# Substitutions in an Fv at a mixed-charge face of a FeoA-like domain

## The covered surface

The binder covered a surface of mixed character, made up of the start of the target chain, parts of its helices and strands, and a connecting loop. Acidic and basic side chains lay close together there, with small and hydrophobic residues between them. The target was a bacterial ferrous iron transporter FeoA-like domain-containing protein, and the binder was an antibody Fv, with a heavy (VH) and a light (VL) variable domain. All structures and binding effects described here, however plausible, were computed and not measured.

Target sequence: MCLLHMKVGEMACIDALNVNSELKKRLNALGFIRDTNICIKNFGLFKSTVQVMINHSFIALRKSEASLIEVHKI

Starting design: VH: EVQLVESGGGLVQPGGSLRLSCAASGFTDSNYPIHWVRQAPGKGLEWVGWISGYDGETDYADSVKGRFTISADTSKNTAYLQMNSLRAEDTAVYYCARREAYLDYWGQGTLVTVSS VL: DIQMTQSPSSLSASVGDRVTITCRASQDINYSLAWYQQKPGKAPKLLIYSADRLYSGVPSRFSGSGSGTDFTLTISSLQPEDFATYYCQQRNGGRYTFGQGTKVEIK

Modelled complex:
């Protein structure tokens, strides 16, 4: 599933970043790497953003970015 | 139950136009992208393009760019493929596909034949 | 665009055989690769996503491996229902491409 379709409080494991090379580099620098665990913390109005905890940091993603991150629930 | 149903295929002359529809039902979230994929008779799969369910952005394969337009009507849960300046090599079965969770949903396909 | 090259274009095999299909990307796509099975007159079915993740309901005899540019689909013990055409697909960025397909036939 993509990250956008998770629920608040769920833990997920990253399977792939289905993004272009520029965005992939930025997400990798923020710790979004295959097999990394993340926790869904909040959604913005109308799921405009997804807030996650990754490597002890809060990161906000736009829903267009989150829709391209393949995950599975743990 | 989630479903994708393509319609609008048929016979058309070269240089003509045709609009395909992809009706989605049973989805709880219309934000998933819709992809169009085609398959010429006896040939492999070719990605045609997609529309984002989040902001309506589109992208197209080079083979159809400038001739095909993908659009969506969220009130009808329907995506469209407008095909202009059709050529014989556009003859194919056209599928729409959508993803929800780990599922990859495909329609049954609709045949487009471009022939004099 | 990223080109996907499958090998072989076709193969003949017997029930119980181990079958290996390869797919090569023209540039690094990390893990953004899927495998599909298609039978004549039917829509494709997803088998493997994210290079090596088994799709729900797909038999465990199917497995994927690889990353970057070189990927493999393996069928450990071919069954009668596995005679079909197999496609790889890259999902990197906003543009997608399929391999040309590999037809698996009865020997």
């Amino acid at each position: 599933m993509c990250l956008l379709h998770m629920k608040v409080g769920e833990m997920a494991c990253i399977d792939a970043l289905n993004v272009n090379s520029e965005l992939k580099k930025r997400l990798n620098a923020l710790g979004f790497i295959r097999d990394t665990n993340i926790c869904i913390k909040n959604f913005g109005l109308f799921k405009s953003t997804v807030q996650v905890m990754i490597n002890h940091s809060f990161i906000a993603l736009r829903k267009s970015e989150a829709s391209l991150i393949e995950v599975h629930k743990i | 139950e989630v479903q994708l149903v393509e319609s609008g295929g048929g016979l058309v002359q070269p240089g003509g136009s045709l609009r395909l529809s992809c009706a989605a039902s049973g989805f709880t979230d219309s934000n998933y992208p819709i992809h169009w994929v085609r398959q010429a008779p006896g040939k492999g799969l070719e990605w045609v393009g997609w529309i984002s369910g989040y902001d309506g952005e589109t992208d197209y394969a080079d083979s159809v760019k400038g001739r095909f337009t993908i659009s969506a009507d969220t009130s009808k849960n329907t995506a469209y493929l407008q095909m202009n300046s059709l050529r014989a090599e556009d003859t194919a079965v056209y599928y729409c596909a959508r993803r929800e969770a780990y599922l990859d949903y495909w329609g049954q396909g609709t045949l487009v034949t471009v022939s004099s | 665009d990223i080109q996907m090259t499958q090998s072989p274009s076709s193969l003949s095999a017997s029930v119980g055989d181990r079958v290996t299909i390869t797919c090569r990307a023209s540039q690094d796509i990390n893990y953004s690769l899927a495998w599909y099975q298609q039978k004549p007159g039917k829509a494709p079915k997803l088998l493997i996503y994210s290079a090596d993740r088994l799709y729900s309901g797909v038999p465990s005899r199917f497995s994927g491996s690889g990353s970057g540019t070189d990927f493999t689909l393996t069928i450990s013990s071919l069954q009668p229902e596995d005679f079909a055409t197999y496609y790889c697909q890259q999902r990197n960025g906003g543009r997608y491409t399929f391999g040309q397909g590999t037809k698996v036939e009865i020997k």

Residues are numbered sequentially along each chain shown, not by an antibody scheme. In the starting model, VH reached the target's H5 through Y32, its L4, K63 and S67 through Y54, and its E70 through a salt bridge from R99. VL covered the charged part of the surface. D52 formed a salt bridge with target R34, R53 formed salt bridges with target D15 and D35, and S32, N92 and G93 made hydrogen bonds around target N18 and K24.

Each trial below was compared with the working design, the best version reached by that point.

## CDR-L3 at target K24, with CDR-H3 nearby

Trial 1 combined VH A101->G / VL N92->Y. Predicted binding to the target after the double substitution was greatly reduced, tentatively. VL N92 had hydrogen-bonded to target K24, while VH A101 had only grazed M1 and E70. The model of the variant was too uncertain to assign new contacts to either residue. Because two residues changed together, the loss could not be assigned to one of them, and the working design stayed as it was.

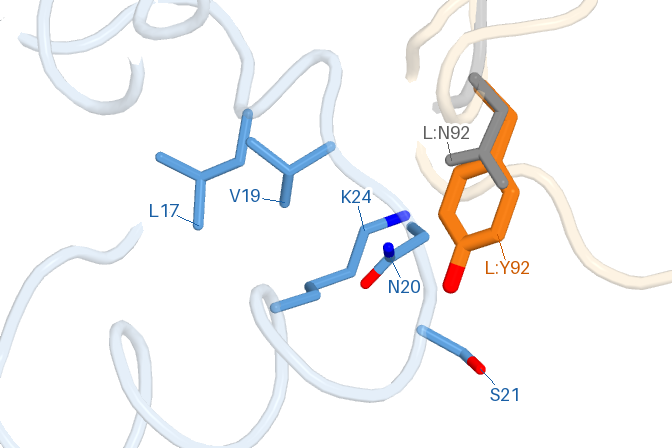
VL N92->Y near target L17, V19, N20, S21 and K24, with the old side chain in gray, the new one in orange and the target's residues in blue; the variant is laid onto the earlier design's pose. Dashes in these pictures mark polar contacts in a single prediction; only those that persist from model to model count as bonds in the text.

Trial 2 made VL N92->Y alone. Summary for N92->Y: a predicted setback, plain in size. The asparagine's hydrogen bond to target K24 was the contact at stake, and the tyrosine had no reliably modelled replacement for it. A likely reason is that a bulky aromatic ring was a poor substitute for a compact polar side chain here. The substitution was not kept.

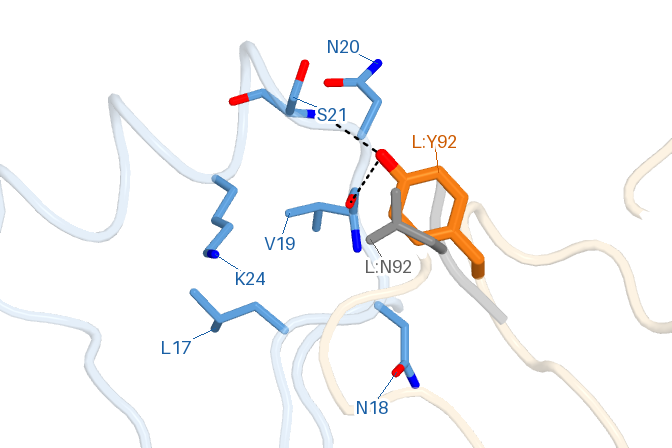
VL N92->Y, with target L17, N18, V19, N20, S21 and K24.

## CDR-L1 at target N18, with CDR-L3 and CDR-H3

Trial 3 combined VL S32->A / G93->D. For binding to the target, the pair was predicted to be strongly detrimental. S32 had hydrogen-bonded through its side chain to the backbone of target L17 and to N18, and G93 had shared a backbone-to-backbone hydrogen bond with N18. Neither new residue could be placed with confidence. Alanine cannot form the serine's side-chain hydrogen bonds, which may have contributed, but the effect of G93->D was not separated from it. The working design was unchanged.

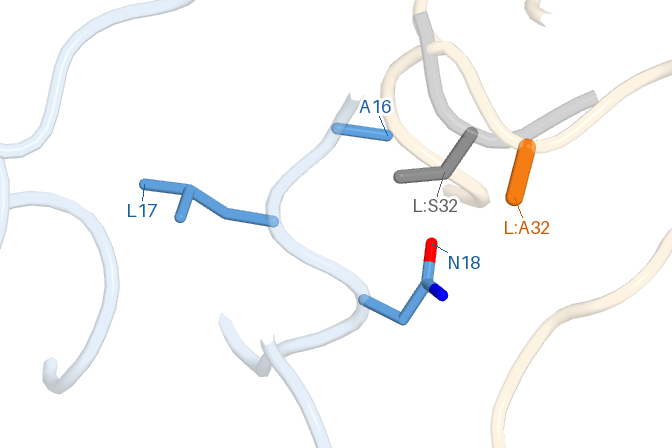
VL S32->A, with target A16, L17 and N18.

Trial 4 combined VH R99->T / VL S32->G. The pair was likely a setback, and a large one by prediction. It put two contacts at risk, the salt bridge from VH R99 to target E70 and the hydrogen bonds from VL S32 to L17 and N18. No trustworthy arrangement emerged for threonine or glycine. Threonine has no charge with which to pair with E70, and glycine has no side chain to hydrogen-bond, so either change could have contributed. The pair was set aside.

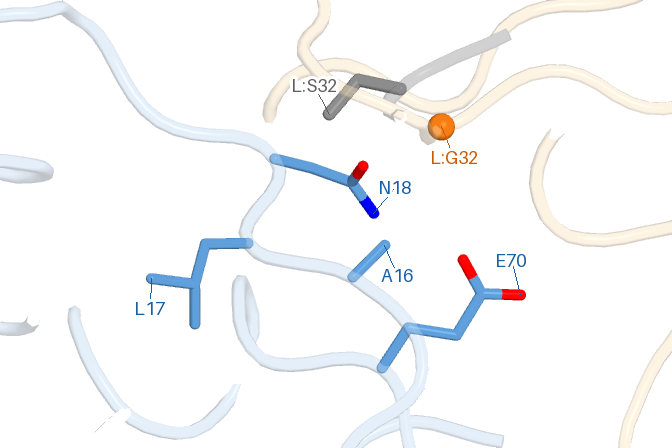
VL S32->G, with target A16, L17, N18 and E70.

## CDR-L2 at target D15, R34 and D35

Trial 5 made VL R53->G. The R53->G variant, set against the working design, was predicted to be a much weaker binder of the target. R53 had packed against target D15 and formed salt bridges with D15 and D35, although it also sat near the like-charged R34. Glycine removed the whole side chain, and its modelled position was unreliable. The loss of a positive charge facing two acids probably explains much of the result. R53 was retained.

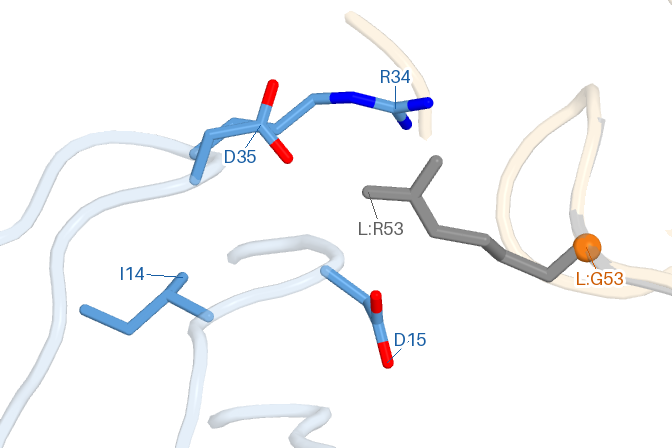
VL R53->G, laid onto the earlier design's pose, with target I14, D15, R34 and D35.

## CDR-H3 and CDR-L3 at the start of the target chain and N18

Trial 6 combined VH A101->G / VL R91->Q. Predicted binding after the double substitution was improved, tentatively. VH A101 had made slight contact with target M1 and E70, and G101 made similarly slight contact with M1, C2 and H5. VL residue 91 touched N18 lightly both before and after. These small shifts do not explain the gain, and the two substitutions were not tested apart. Both were carried forward into the working design.

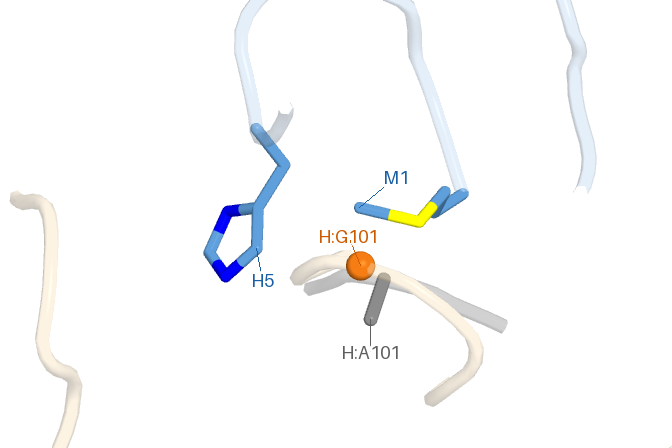
VH A101->G, with target M1 and H5.

Trial 7 returned to VL N92->Y, now in the new background. Summary for N92->Y: a large predicted setback. The asparagine still hydrogen-bonded to target K24, and the tyrosine again had no dependable placement. The same mismatch of size and polarity remains the likeliest reason. N92 stayed.

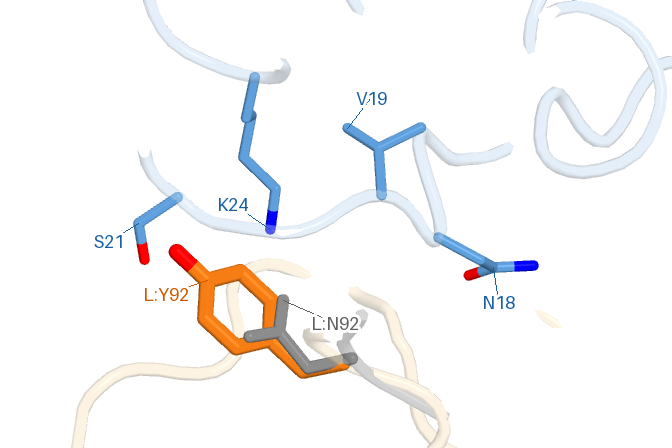
VL N92->Y, laid onto the earlier design's pose, with target N18, V19, S21 and K24.

Trial 8 made VH Y102->W. For binding to the target, the substitution was predicted to be neutral. Y102 had packed on target M1 and hydrogen-bonded to the backbone of K73, whereas W102 packed on E70. The salt bridge from VH R99 to E70 also disappeared. One large aromatic residue had replaced another, which may be why the exchange of contacts cost so little. The working design kept its tyrosine.

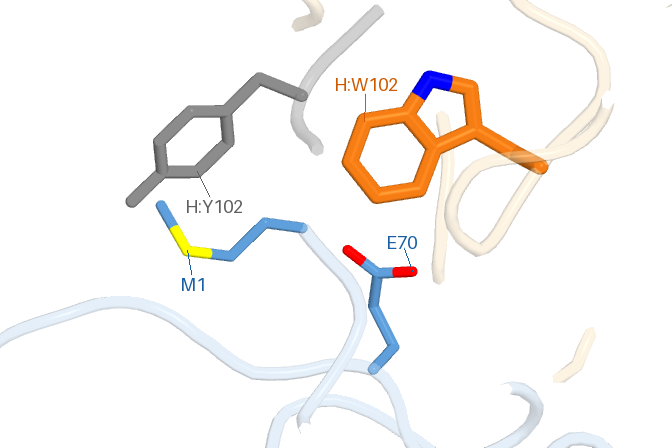
VH Y102->W, with the old binder laid onto the new pose and target M1 and E70 drawn.

## CDR-L2 at target D15 and R34, and CDR-H1 at H5

Trial 9 made VL S50->L. It was likely a setback, with a large predicted loss. S50 had packed on target D15, and its backbone had hydrogen-bonded to R34. The leucine could not be modelled in a settled position. A larger, nonpolar side chain probably suited this charged surroundings poorly. S50 was kept.

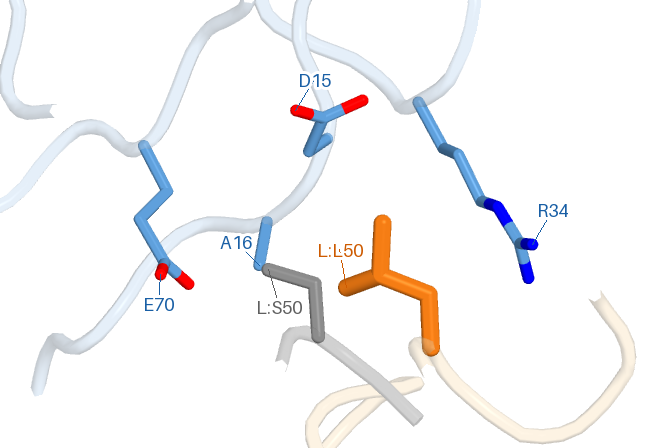
VL S50->L, with target D15, A16, R34 and E70.

Trial 10 made VH Y32->F. The Y32->F variant, set against the working design, was predicted to be an equivalent binder of the target. Y32 had packed on target H5 and hydrogen-bonded to it, while F32 held no lasting contact. Phenylalanine lacks the hydroxyl group, so losing the hydrogen bond is unsurprising. The unchanged prediction suggests that this contact contributed little. The tyrosine remained.

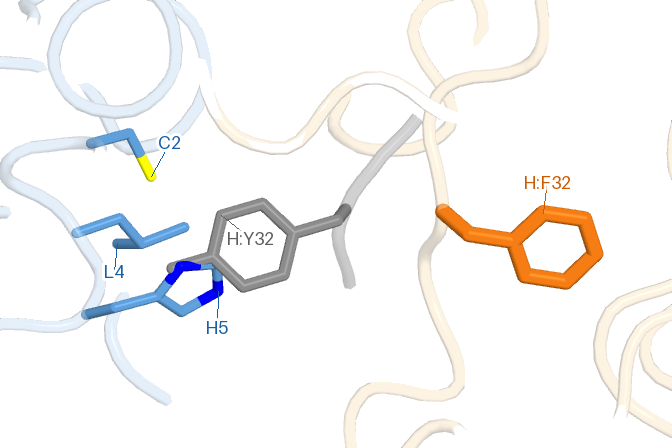
VH Y32->F, with target C2, L4 and H5.

## CDR-L1 at target K24, and CDR-H3 at M1, C2 and H5

Trial 11 made VL N30->D. Predicted binding to the target after N30->D was improved, tentatively. N30 had only brushed target K24, whereas D30 packed on it and formed a salt bridge. Elsewhere VH Y54 gained a hydrogen bond to H5, while VH R99 lost its salt bridge with E70 and VL G94 lost a backbone-to-backbone hydrogen bond with N18. The gain most likely came from placing a negative charge beside a lysine. D30 joined the working design.

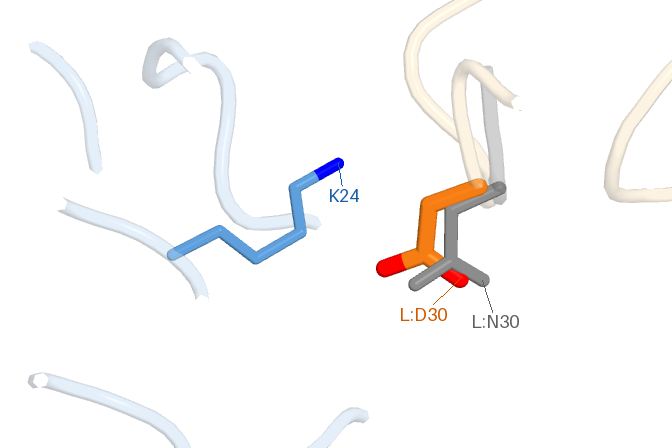
VL N30->D, with target K24.

Trial 12 made VH E100->D. Summary for E100->D: a predicted improvement. E100 had made only marginal contact with target M1, C2, H5 and E70. D100 packed on M1 and H5, and its side chain hydrogen-bonded to H5 and to the backbone of C2. VH Y102 also gained a hydrogen bond to the backbone of M1, and VL Y49 packed on D15. Both residues are acidic, so the shorter length of aspartate is the likely difference. D100 was carried forward.

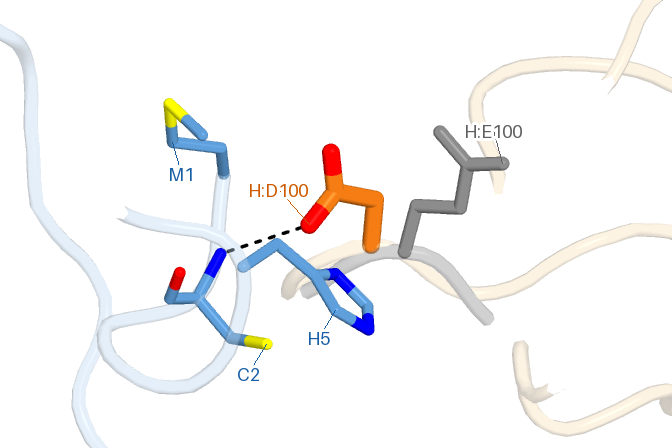
VH E100->D, with target M1, C2 and H5.

Trial 13 combined VL I29->Q / D30->W. For binding to the target, the pair was predicted to be neutral. Q29 touched K24 as lightly as I29 had. W30 gave up the salt bridge with K24 but packed across A16, L17, K24, I33 and R34. This broad aromatic contact may have offset the lost charge pairing, though the two substitutions were not separated. Neither was adopted.

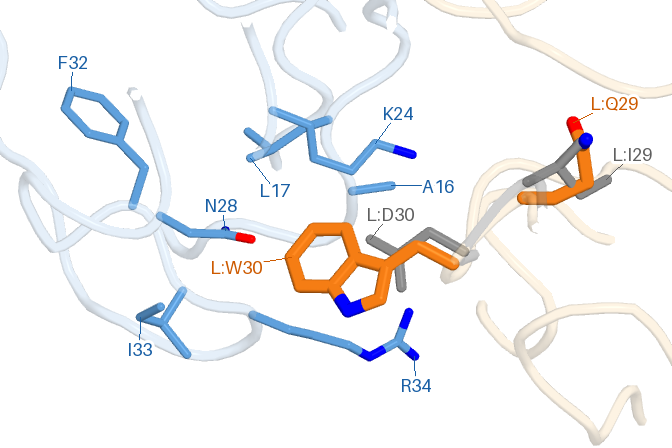
VL D30->W and I29->Q, with target A16, L17, K24, N28, F32, I33 and R34.

Trial 14 made VL D30->R. It was likely a setback, and a large one by prediction. The salt bridge between D30 and target K24 was at stake, and R30 had no credible modelled pose. Arginine would bring a positive charge towards a lysine, so repulsion is the probable cause. D30 was retained.

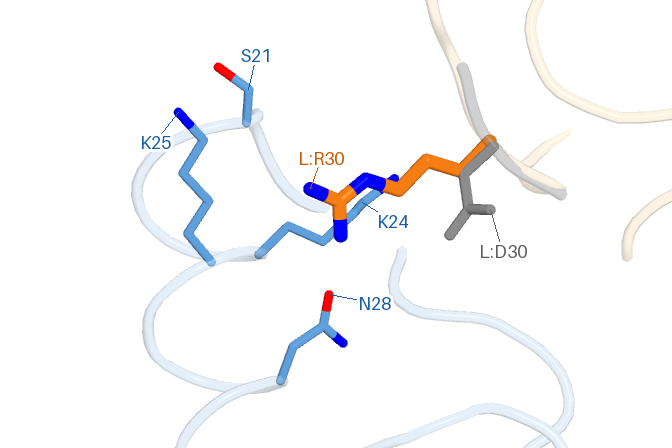
VL D30->R, laid onto the earlier design's pose, with target S21, K24, K25 and N28.

## CDR-L2 beside target D15 and E70

Trial 15 made VL S50->W. The S50->W variant, set against the working design, was predicted to be a much weaker binder of the target. W50 still packed on target D15, added contact with A16 and E70, and kept its backbone hydrogen bond to R34, but the serine's hydrogen bond to E70 was gone. The binder also shifted. VH R99 regained its salt bridge with E70, and VL D28 formed one with K24, while VH Y32 lost its packing on H5 and VH Y54 lost its contact with L4 and its hydrogen bond to H5. The bulk of tryptophan probably forced this rearrangement. S50 stayed in place.

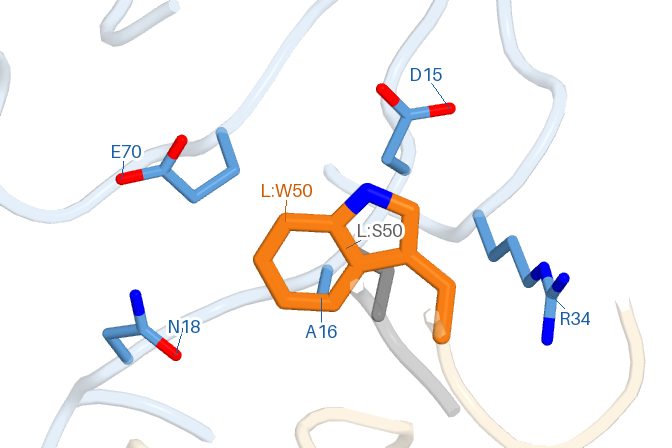
VL S50->W, with target D15, A16, N18, R34 and E70.

## The final design and what this surface favors

The best design overall was the working design set in trial 12. It carried VH E100->D and A101->G with VL N30->D and R91->Q, and was predicted to bind far better than the start, with moderate confidence in its interface.

Final design: VH: EVQLVESGGGLVQPGGSLRLSCAASGFTDSNYPIHWVRQAPGKGLEWVGWISGYDGETDYADSVKGRFTISADTSKNTAYLQMNSLRAEDTAVYYCARRDGYLDYWGQGTLVTVSS VL: DIQMTQSPSSLSASVGDRVTITCRASQDIDYSLAWYQQKPGKAPKLLIYSADRLYSGVPSRFSGSGSGTDFTLTISSLQPEDFATYYCQQQNGGRYTFGQGTKVEIK

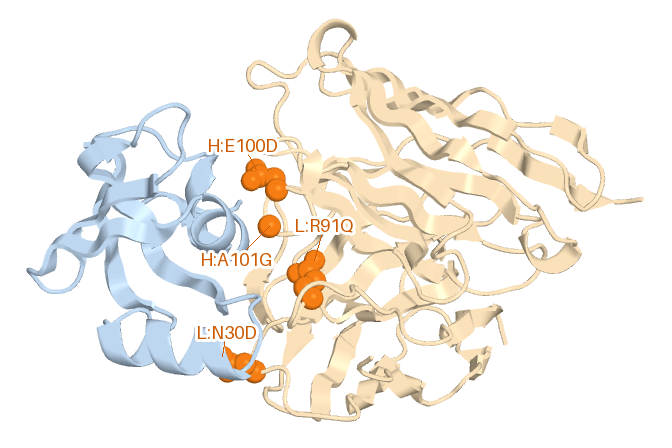
The whole final complex, with the target in pale blue, the binder in pale orange and the side chains that differ from the start shown as orange spheres.

The predictions favored a binder that matched the target's charges closely. Beside target K24, VL position 30 favored an acid. Tryptophan was tolerated there together with I29->Q, but arginine was strongly disfavored. VL 92, also at K24, favored asparagine over tyrosine. Facing D15 and D35, VL 53 favored arginine over glycine. VL D52 paired with R34 in the model but was never varied.

VL 50, between D15, R34 and E70, favored a small polar serine, and both leucine and tryptophan were costly. Serine at VL 32 also appeared worth keeping for its hydrogen bonds to L17 and N18, although its replacements were tested only alongside other changes.

Near M1, C2 and H5, VH 100 favored the shorter acid, aspartate. VH 102 accepted either tyrosine or tryptophan, and VH 32 accepted phenylalanine. The salt bridge from VH R99 to E70 seemed dispensable, since it was absent from some designs that held or improved their predicted binding. Glycine at VH 101 and glutamine at VL 91 were favored as a pair, with their separate contributions unknown.

The predictions advised most clearly against positive charge at VL 30, bulk at VL 50 and 92, and loss of the arginine at VL 53.